Meeting the phosphatase at an exposed strand: a minibinder, one substitution at a time

A phenylalanine sits in a loop at one end of this site, offering a flat, greasy face to anything that docks beside it. Around it the surface is quite different: a strand whose backbone can pair with another strand, a scatter of acids and lysines, and a helix with small greasy patches between its charges. A good binder has to answer all of these at once.

The target is 3-deoxy-D-manno-octulosonate 8-phosphate phosphatase, YrbI family, from Aquificae; the sequence shown may be one domain of it. Enzymes of this family remove a phosphate during the synthesis of a sugar used in bacterial lipopolysaccharide. A structure prediction model produced every structure and outcome described here, and nothing was measured. Whether any of these designs really binds is unknown.

Target sequence: MIKLIIFDVDGVMTDGTITYDSEGREYKSFNVKDGYAVVTAIKKGIKVAVITSRFSPMVEKRCKELGIEDIFQGVDNKLKSYEILKAKYGLQDREIAAMGDDIPDLPILERVGISGAPKDAVEVVKKKVKFVSSFPGGKGAVRDFIEYLLGGIE

Starting binder, 66 residues: QEEDEVEEKEFKFNDYSLILYYSKDGKIVRLLIKRGKGRYIYNFYSKDPVDEEQALKIFKLLVENQ

Co-folded model of the target and the binder:
């Protein structure tokens, strides 16, 4: 039984692009169908966390509106954050799922009970995960993974 | 956001800070760990109880060997 789902942001919750305007303002776009699935998982009592190596205020805003309680941003070592979440919730690897798209995600993806990647994740990651989504990052991959974990969403 | 928080405590270790935000009934409603000034590396929002002892353990785990 999965009790915690961990997501990377860029390339998983987003399409992996970085958009700046001429004044250096950063923009991020999130997918509303992914959001619905995250809310559904939380309503079923599953914890959801975000671990990202970048920092942007938009990530906190998105997490808050979805009810994501654990937010790690600007981290160099994602495995450290993973171990903190395990200790905080008293969980074993087999009770945790995670989705990531690139090499920095591998330490977590190689440990969790159920690992996933978006369609457009880098090949070395896709070869190592249990579930490869039919959808790209930011385009439904998060929802697809949650549906796989829960056996559907009604 | 800040209207629901009536008290905060801060703990420091090297260039890290742990900031705990308490509700009126004494529960921790936000836990924030920063490195340096201005940016957090861990931000937790919950109405589920997280006591001060647990928060300090999380802080120690995050800042040690980093």
């Amino acid at each position: 039984m999965i009790k915690l789902i961990i997501f990377d942001v860029d390339g998983v919750m987003t399409d992996g692009t970085i958009t700046y305007d001429s004044e250096g303002r950063e923009y991020k776009s999130f997918n509303v169908k992914d959001g619905y699935a995250v809310v559904t998982a939380i309503k079923k009592g599953i914890k959801v966390a975000v671990i990202t190596s970048r920092f942007s205020p938009m990530v906190e805003k998105r997490c808050k509106e979805l009810g994501i309680e654990d937010i790690f941003q600007g981290v160099d070592n994602k495995l450290k954050s993973y171990e903190i979440l395990k200790a905080k919730y008293g969980l074993q690897d087999r009770e945790i799922a995670a989705m990531g798209d690139d090499i920095p995600d591998l330490p977590i993806l190689e440990r969790v009970g159920i690992s996933g990647a978006p369609k457009d994740a880098v090949e070395v990651v896709k070869k190592k995960v249990k579930f490869v989504s039919s959808f790209p990052g930011g385009k439904g991959a998060v929802r697809d993974f949650i549906e796989y974990l829960l056996g559907g969403i009604e | 956001q800040e209207e629901d928080e009536v008290e905060e405590k801060e703990f420091k270790f090297n260039d890290y800070s742990l900031i705990l935000y308490y509700s009126k009934d004494g529960k921790i409603v936000r836990l924030l760990i920063k490195r340096g000034k201005g940016r957090y590396i861990y931000n937790f929002y919950s109405k589920d109880p997280v006591d001060e002892e647990q928060a300090l353990k999380i802080f120690k785990l995050l800042v040690e060997n980093q």

That phenylalanine is the target's Phe55. The exposed strand runs through Asp70, Ile71, Phe72 and Gln73, and the helix carries Ile84, Ala87 and Lys88. In the starting model, binder residues 41 to 45 form a strand alongside the target's, Arg39 and Tyr40 reach Phe55, and the binder's helix, with Ile58 and Leu62, lies against the target's helix. Each trial below changes the best design so far, called the baseline.

What would you expect if F44Q/Y45S/N65W were applied to the binder? Much weaker binding, by prediction. In the baseline, Phe44 packs against the target's Glu69, Asp70 and Lys88, while Tyr45 covers Glu60, Lys64 and Ile71. The variant's model no longer settles on a reliable placement, so there are no new contacts to read. Trading two large aromatics for small polar side chains probably hurts, though the three changes can't be separated. The baseline stays.

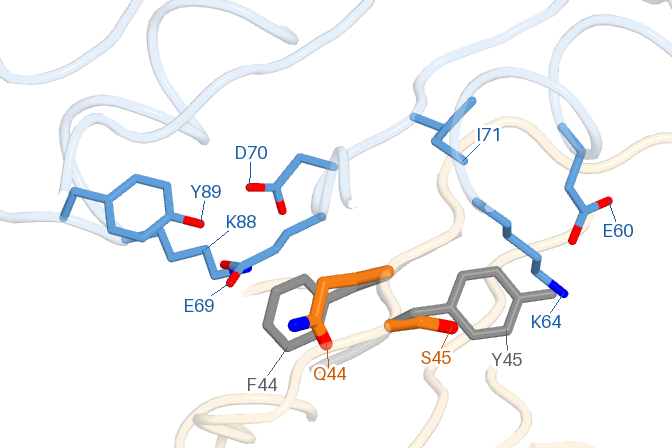
Close-up of F44Q and Y45S, with the old side chains gray, the new ones orange and target residues including Glu69, Asp70 and Lys88 blue. Throughout, dashed lines are the polar contacts of just the one model drawn; the text counts only contacts that most of the models share.

Is the R35K/R39K/I58R variant predicted to be the better binder? No, it is predicted to be far worse. Arg39 lies on Phe55 and Ile58 rests on the target's Lys88, while Arg35 has only a marginal contact. Again the model gives no dependable docked position. One likely problem is I58R, which puts a positive charge where a greasy side chain met a lysine. The baseline is unchanged.

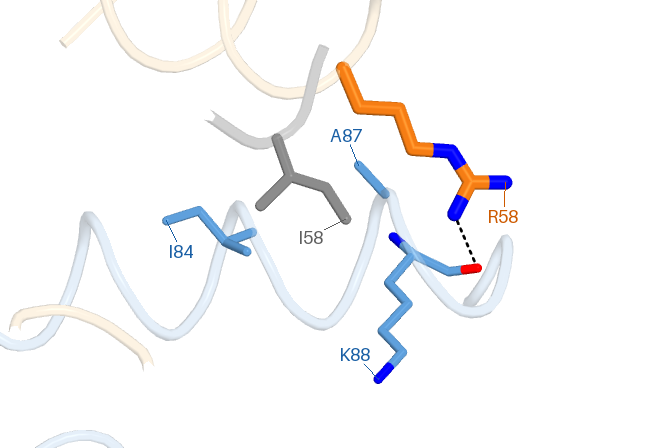
Close-up of I58R beside the target's Ile84, Ala87 and Lys88.

If you tried Y45E in the binder, what would you anticipate? An improvement, the model predicts. Tyr45 sits on the binder's strand, packing on Glu60, Lys64 and Ile71 and hydrogen bonding to Glu60. Glu45 gives up that packing and forms a salt bridge with the target's Lys64, while the backbone pairing with Glu69 survives. Opposite charges meeting may explain the gain. Y45E is carried forward into the new baseline.

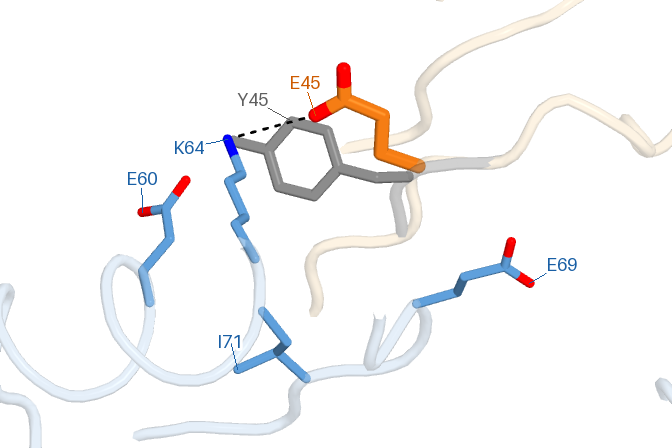
Close-up of Y45E with the target's Glu60, Lys64, Glu69 and Ile71.

True or false: Y40V/F44Y/I58V would cost the binder some of its binding. True; binding is predicted to weaken. Tyr40 packs on Phe55, Glu60 and Gln73 and hydrogen bonds to the latter two; Val40 has only faint contact with Phe55 and Gln73. Tyr44 keeps the contacts of Phe44, and Val58 still reaches Lys88 and now Ile84. The lost tyrosine contacts are the plainest suspect, but the trial does not isolate them. The baseline stays.

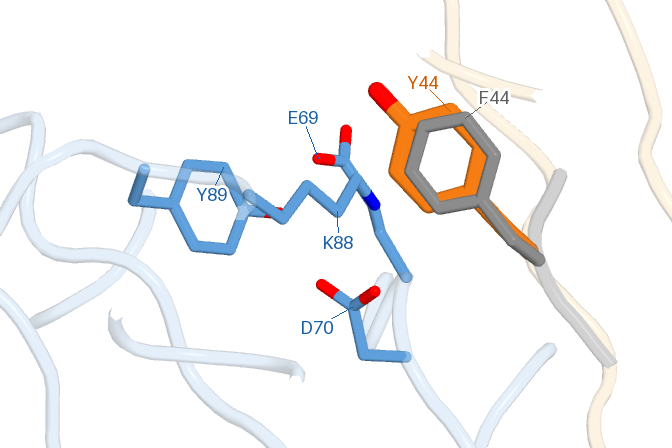
Close-up of F44Y near the target's Glu69, Asp70, Lys88 and Tyr89.

Does R39S/S46D/Q66D reduce the binder's predicted affinity for the target? Yes, by a large margin. Arg39 covers Phe55, Ser46 packs on and hydrogen bonds to the target's Glu69, and Gln66 sits at the edge near Lys80. The docked arrangement becomes unreliable in the model. S46D sets an acid against an acid, a plausible source of repulsion, though its share of the loss is unknown. Nothing is carried forward.

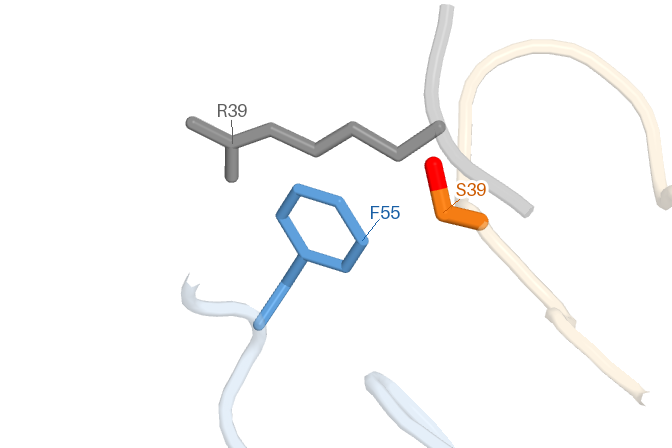
Close-up of R39S at the target's Phe55.

Assume Y40G/F44V/E45Y were introduced. Is binding predicted to drop? Yes. Gly40 keeps only traces of Tyr40's contacts, and Val44 only grazes Glu69, Asp70 and Lys88. Tyr45 recovers its packing on Glu60, Lys64 and Ile71, but the salt bridge to Lys64 goes. Less side chain to cover the target at positions 40 and 44 is a reasonable explanation, with no way to divide the blame. The baseline holds.

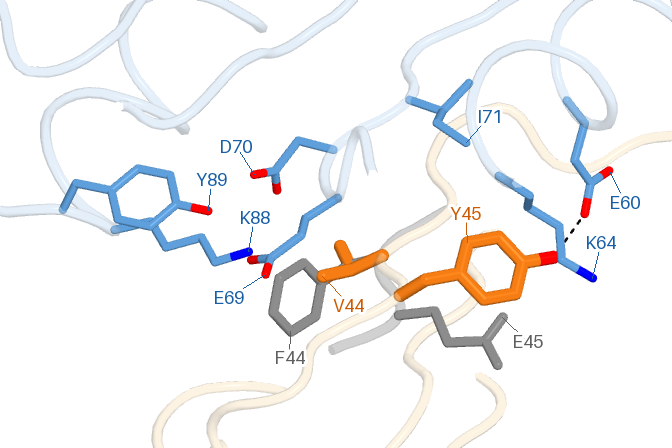
Close-up of F44V and E45Y with target residues including Glu60, Lys64, Glu69 and Lys88.

What would you expect from F44W on its own? Roughly unchanged binding, according to the model. Trp44 still packs on the target's Glu69 and Lys88, but no longer on Asp70. One large aromatic replaces another, which probably explains why so little changes. The baseline keeps Phe44.

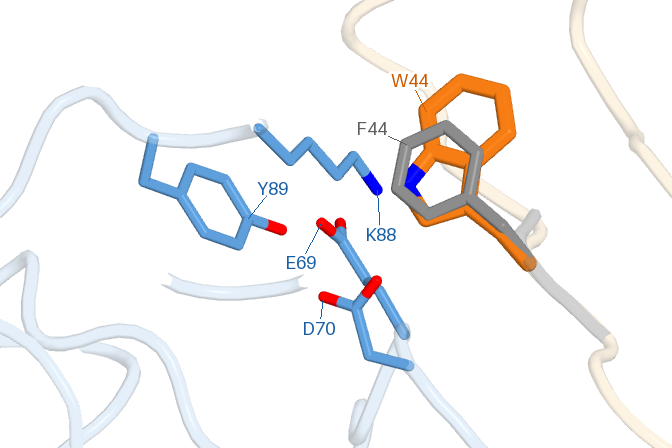
Close-up of F44W with the target's Glu69, Asp70, Lys88 and Tyr89.

Is the N65D variant predicted to be the better binder? No, it is predicted comparable. Asn65, in a loop near the binder's end, scarcely meets the target's Lys80, whereas Asp65 forms a salt bridge with it. The new charge pair looks favorable on paper, yet the predicted ranking hardly moves; perhaps a pair at the rim adds little. The baseline remains as it was.

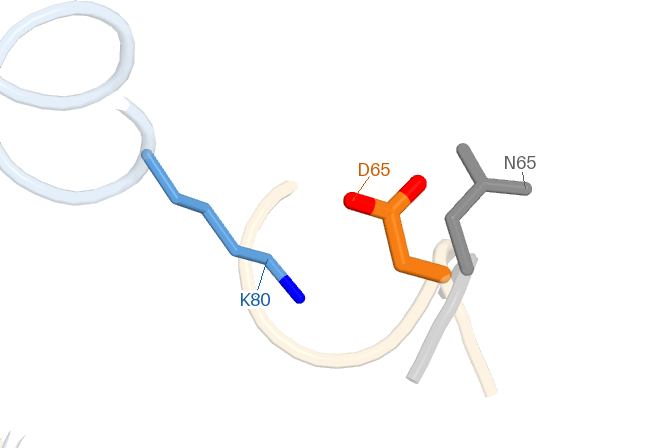
Close-up of N65D at the target's Lys80.

If you tried R39D/F44W/E45K, what would you anticipate? A steep decline, by prediction. Asp39 has only slight contact with Phe55, Lys45 loses the salt bridge to Lys64, and Tyr40 stops packing on Gln73. Trp44 keeps Glu69 and Lys88, and the same change was neutral alone. The loss of Arg39's cover over Phe55 may contribute, but it arrives together with the change at 45. The baseline stays.

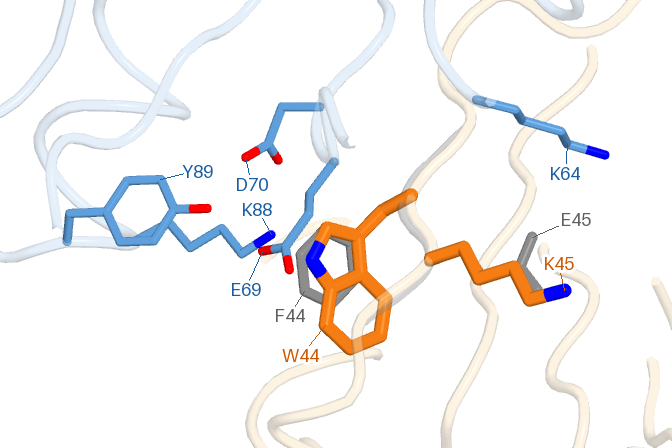
Close-up of F44W and E45K with target residues including Lys64, Glu69 and Lys88.

True or false: N43R would cost the binder some of its binding. False; it is predicted to gain. Asn43 makes a hydrogen bond to the target's Glu60. Arg43 packs on Glu60 and forms a salt bridge with it, keeping the backbone pairing with Ile71. There are costs: Arg30 and Glu45 lose their salt bridges, and Arg43 lies near the like-charged Lys64. The positive charge facing Glu60 probably outweighs them. N43R joins the baseline.

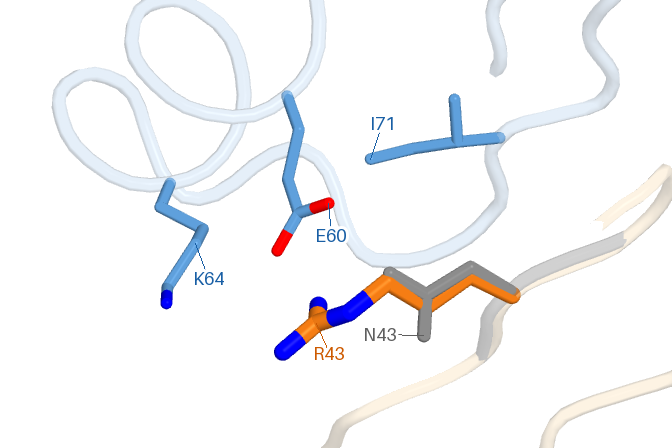
Close-up of N43R with the target's Glu60, Lys64 and Ile71.

Does L31I/E45K/E64A reduce predicted affinity? Yes, severely. The contacts do little to explain it. Residue 31 has no lasting contact with the target before or after, and residues 45 and 64 keep their backbone hydrogen bonds to Glu69 and Lys80. The one listed loss is Leu61's backbone hydrogen bond to Lys80. None of the three can be singled out, and the baseline stands.

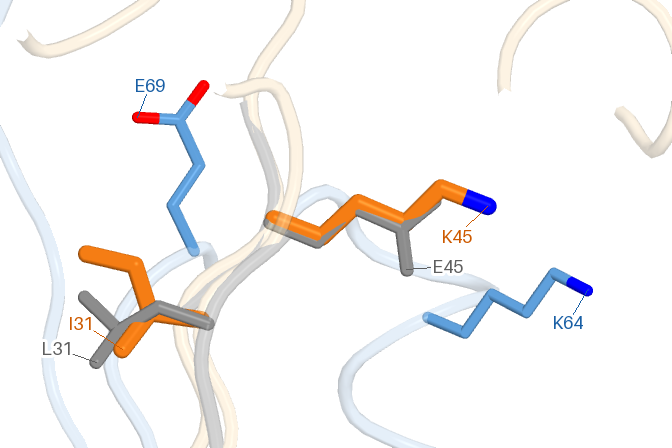
Close-up of L31I and E45K, with the target's Lys64 and Glu69.

Assume I58A were introduced. Is binding predicted to drop? Yes, and heavily, from this single substitution. Ile58 sits on the binder's helix and packs on the target's Lys88; Ala58 only brushes Ile84. Leu61 and Leu62 also lose their backbone hydrogen bonds to Lys80. Alanine is probably too small to fill the space between the helices. The baseline retains Ile58.

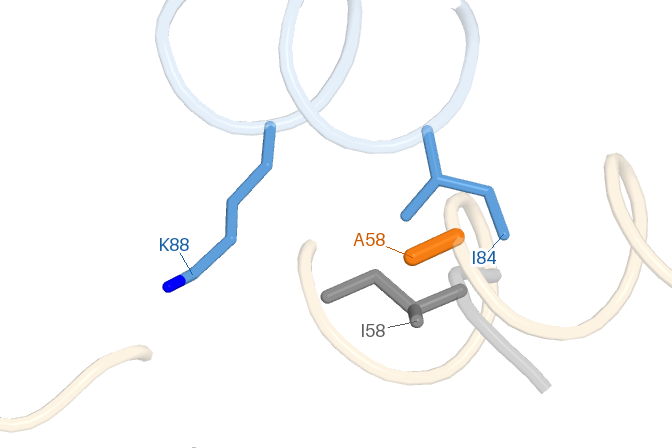
Close-up of I58A with the target's Ile84 and Lys88.

What would you expect if F44W/Q54L/L61M were applied together? Stronger binding, the model predicts. Trp44 packs on Glu69 and Lys88. Gln54's side chain gives up a hydrogen bond to the backbone of Lys88, and Leu54 packs on that lysine instead. Met61 reaches Ile84 and Ala87, and Ile58 now touches Ile84 too. More greasy contact along the helix may be the reason, although the substitutions are not separated. All three enter the baseline.

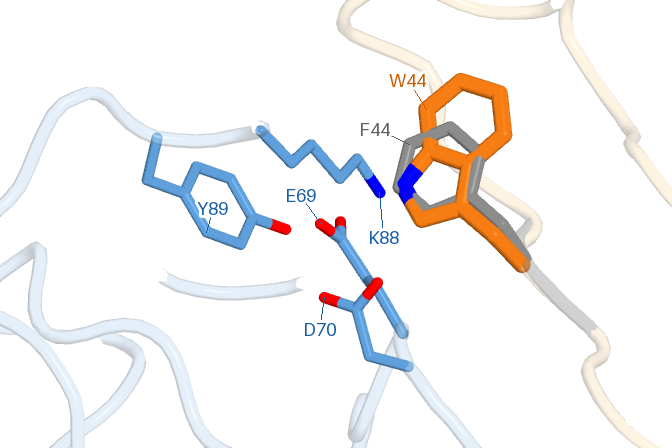
Close-up of F44W with the target's Glu69, Asp70, Lys88 and Tyr89.

Is the W44Y/L54T/K57E variant predicted to be the better binder? No, predicted worse. Tyr44 packs on Glu69, Asp70 and Lys88, so contact is not lost there. Thr54, smaller and more polar than leucine, has no lasting contact with the target, and Glu57 loses the slight touch Lys57 had on Ala87. The loss at 54 is a likely contributor, not a proven one. The baseline stays.

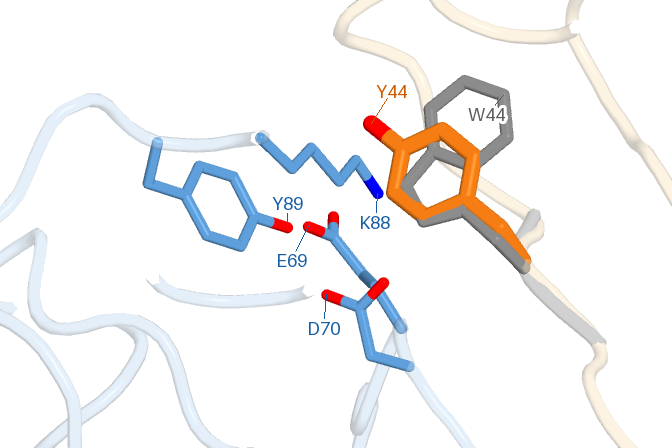
Close-up of W44Y near the target's Glu69, Asp70, Lys88 and Tyr89.

If you tried R39V, what would you anticipate? A decline in predicted binding. Val39 still packs on Phe55, just as Arg39 does, so the listed contacts don't account for the result. Valine is shorter and uncharged, and either difference could matter. Arg39 remains in the baseline.

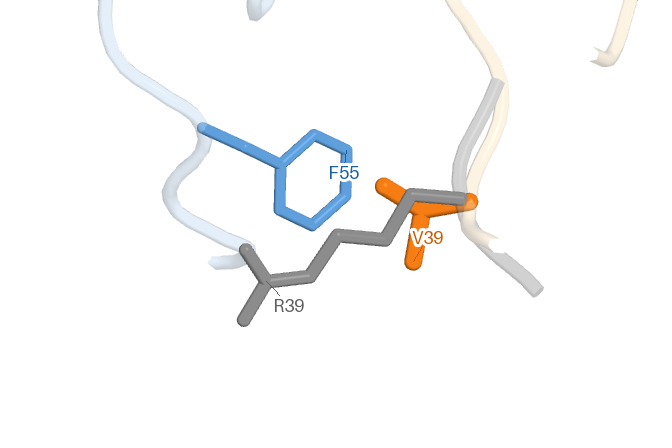
Close-up of R39V at the target's Phe55.

True or false: V50I/L62A/E64A would cost the binder some of its binding. False; a gain is predicted. Ile50 touches Lys88 as faintly as Val50 did. Ala62 gives up packing on Ile84 but keeps its backbone hydrogen bond to Lys80, and the backbone of Ala64 gains one to the same lysine. That extra bond may help, but credit belongs to the set. All three are carried forward.

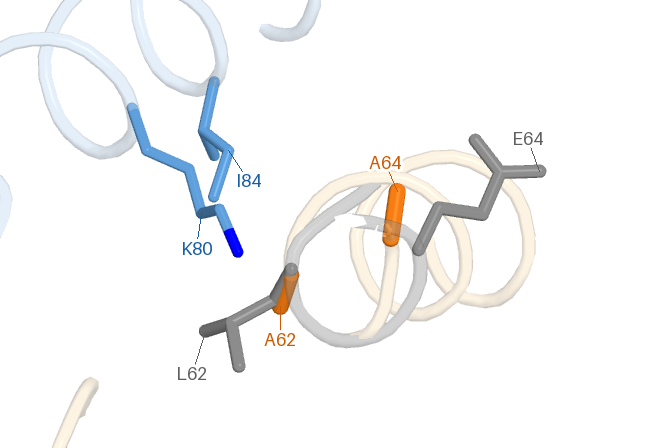
Close-up of L62A and E64A with the target's Lys80 and Ile84.

Does R43G reduce predicted affinity? Yes. Gly43 keeps the backbone pairing with Ile71 but loses the packing and salt bridge on Glu60. Tyr40's packing on Gln73 and Asp48's salt bridge with Lys47 disappear as well. Removing the charge that faces Glu60 is the likeliest cause. The baseline keeps Arg43.

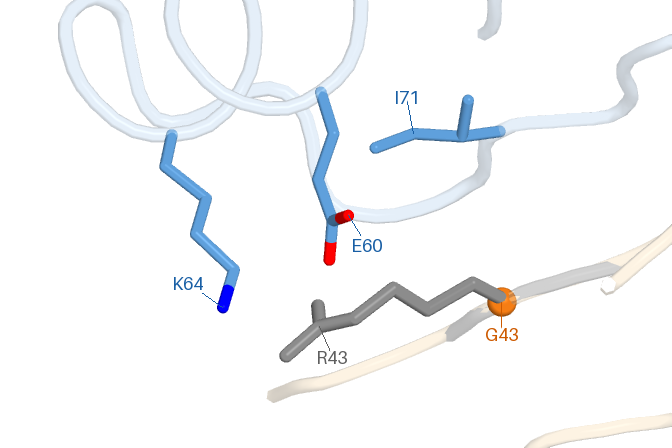
Close-up of R43G with the target's Glu60, Lys64 and Ile71.

Assume N65D were introduced into this newer baseline. Is binding predicted to drop? No, it is predicted to stay level. Neither Asn65 nor Asp65 holds a lasting contact with the target here, which fits the lack of effect. The baseline is unchanged.

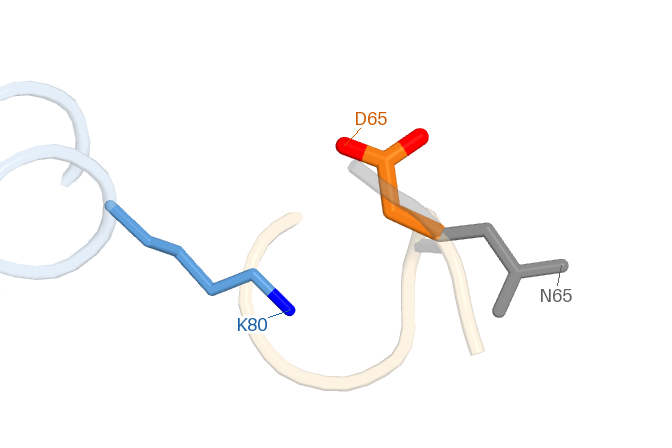
Close-up of N65D near the target's Lys80.

What would you expect if E45K were applied alone? Roughly unchanged binding, by prediction. Glu45 no longer has its salt bridge to Lys64 in this baseline; it meets the target through a backbone hydrogen bond to Glu69, which Lys45 keeps. With no side-chain contact to lose, the swap probably costs little. The baseline stays as it is.

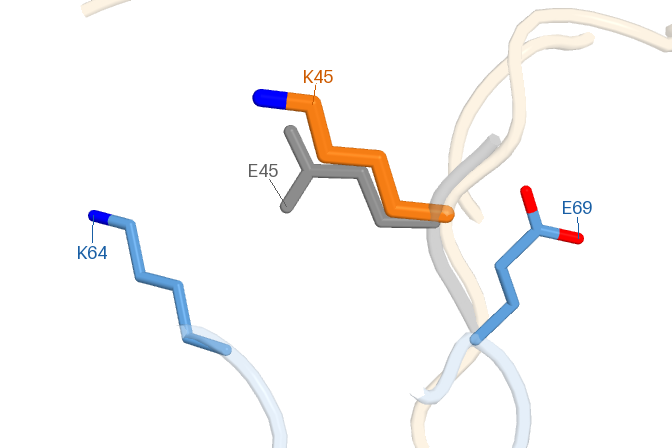
Close-up of E45K with the target's Lys64 and Glu69.

The best design overall is therefore the baseline that emerged from V50I/L62A/E64A, predicted to bind far better than the start. It carries Y45E, N43R, F44W, Q54L, L61M, V50I, L62A and E64A.

Final binder: QEEDEVEEKEFKFNDYSLILYYSKDGKIVRLLIKRGKGRYIYRWESKDPIDEELALKIFKMAVANQ

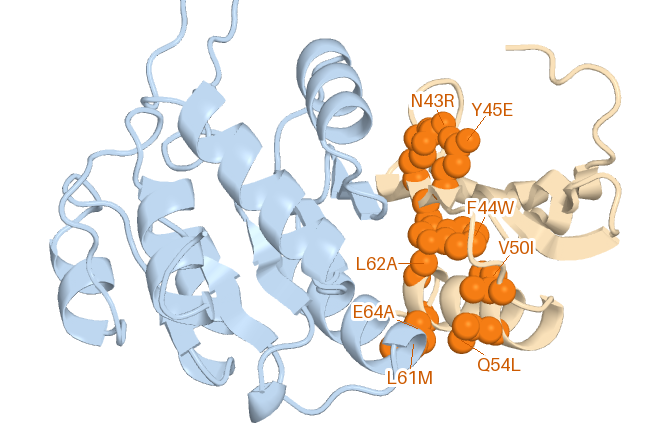
The whole final complex, with the target pale blue, the binder pale orange and the side chains that differ from the start shown as orange spheres.

So what does this target want from a binder? The predictions favor a strand laid along Glu69, Ile71 and Gln73, held by backbone hydrogen bonds, with selected side chains doing the rest. The clearest position is 43: arginine facing Glu60 beats both asparagine and glycine in single substitutions. Position 58 wants a bulky greasy side chain against the target's helix; alanine alone is very costly, and arginine and valine appear only in losing combinations.

Near Phe55, the predictions favor keeping Arg39. Valine alone is worse, and lysine, serine and aspartate all occur in sets that fall far behind. Tyr40 also looks worth keeping, though valine and glycine were tried there only in company. Position 44 suits a large aromatic: phenylalanine and tryptophan rank alike when swapped alone, while glutamine, valine and tyrosine appear only in losing sets.

Other lessons are looser. Leucine at 54 and methionine at 61 fit a greasy helix face, and alanines at 62 and 64 are compatible with backbone bonds to Lys80, but these gains came in groups, and E64A also appears in a losing one. Position 45 depends on its surroundings: glutamate improves on tyrosine early, yet lysine does equally well later. Position 65 scarcely matters. What to avoid is trimming Ile58, removing the positive charge opposite Glu60, or assuming that every new salt bridge will improve predicted binding.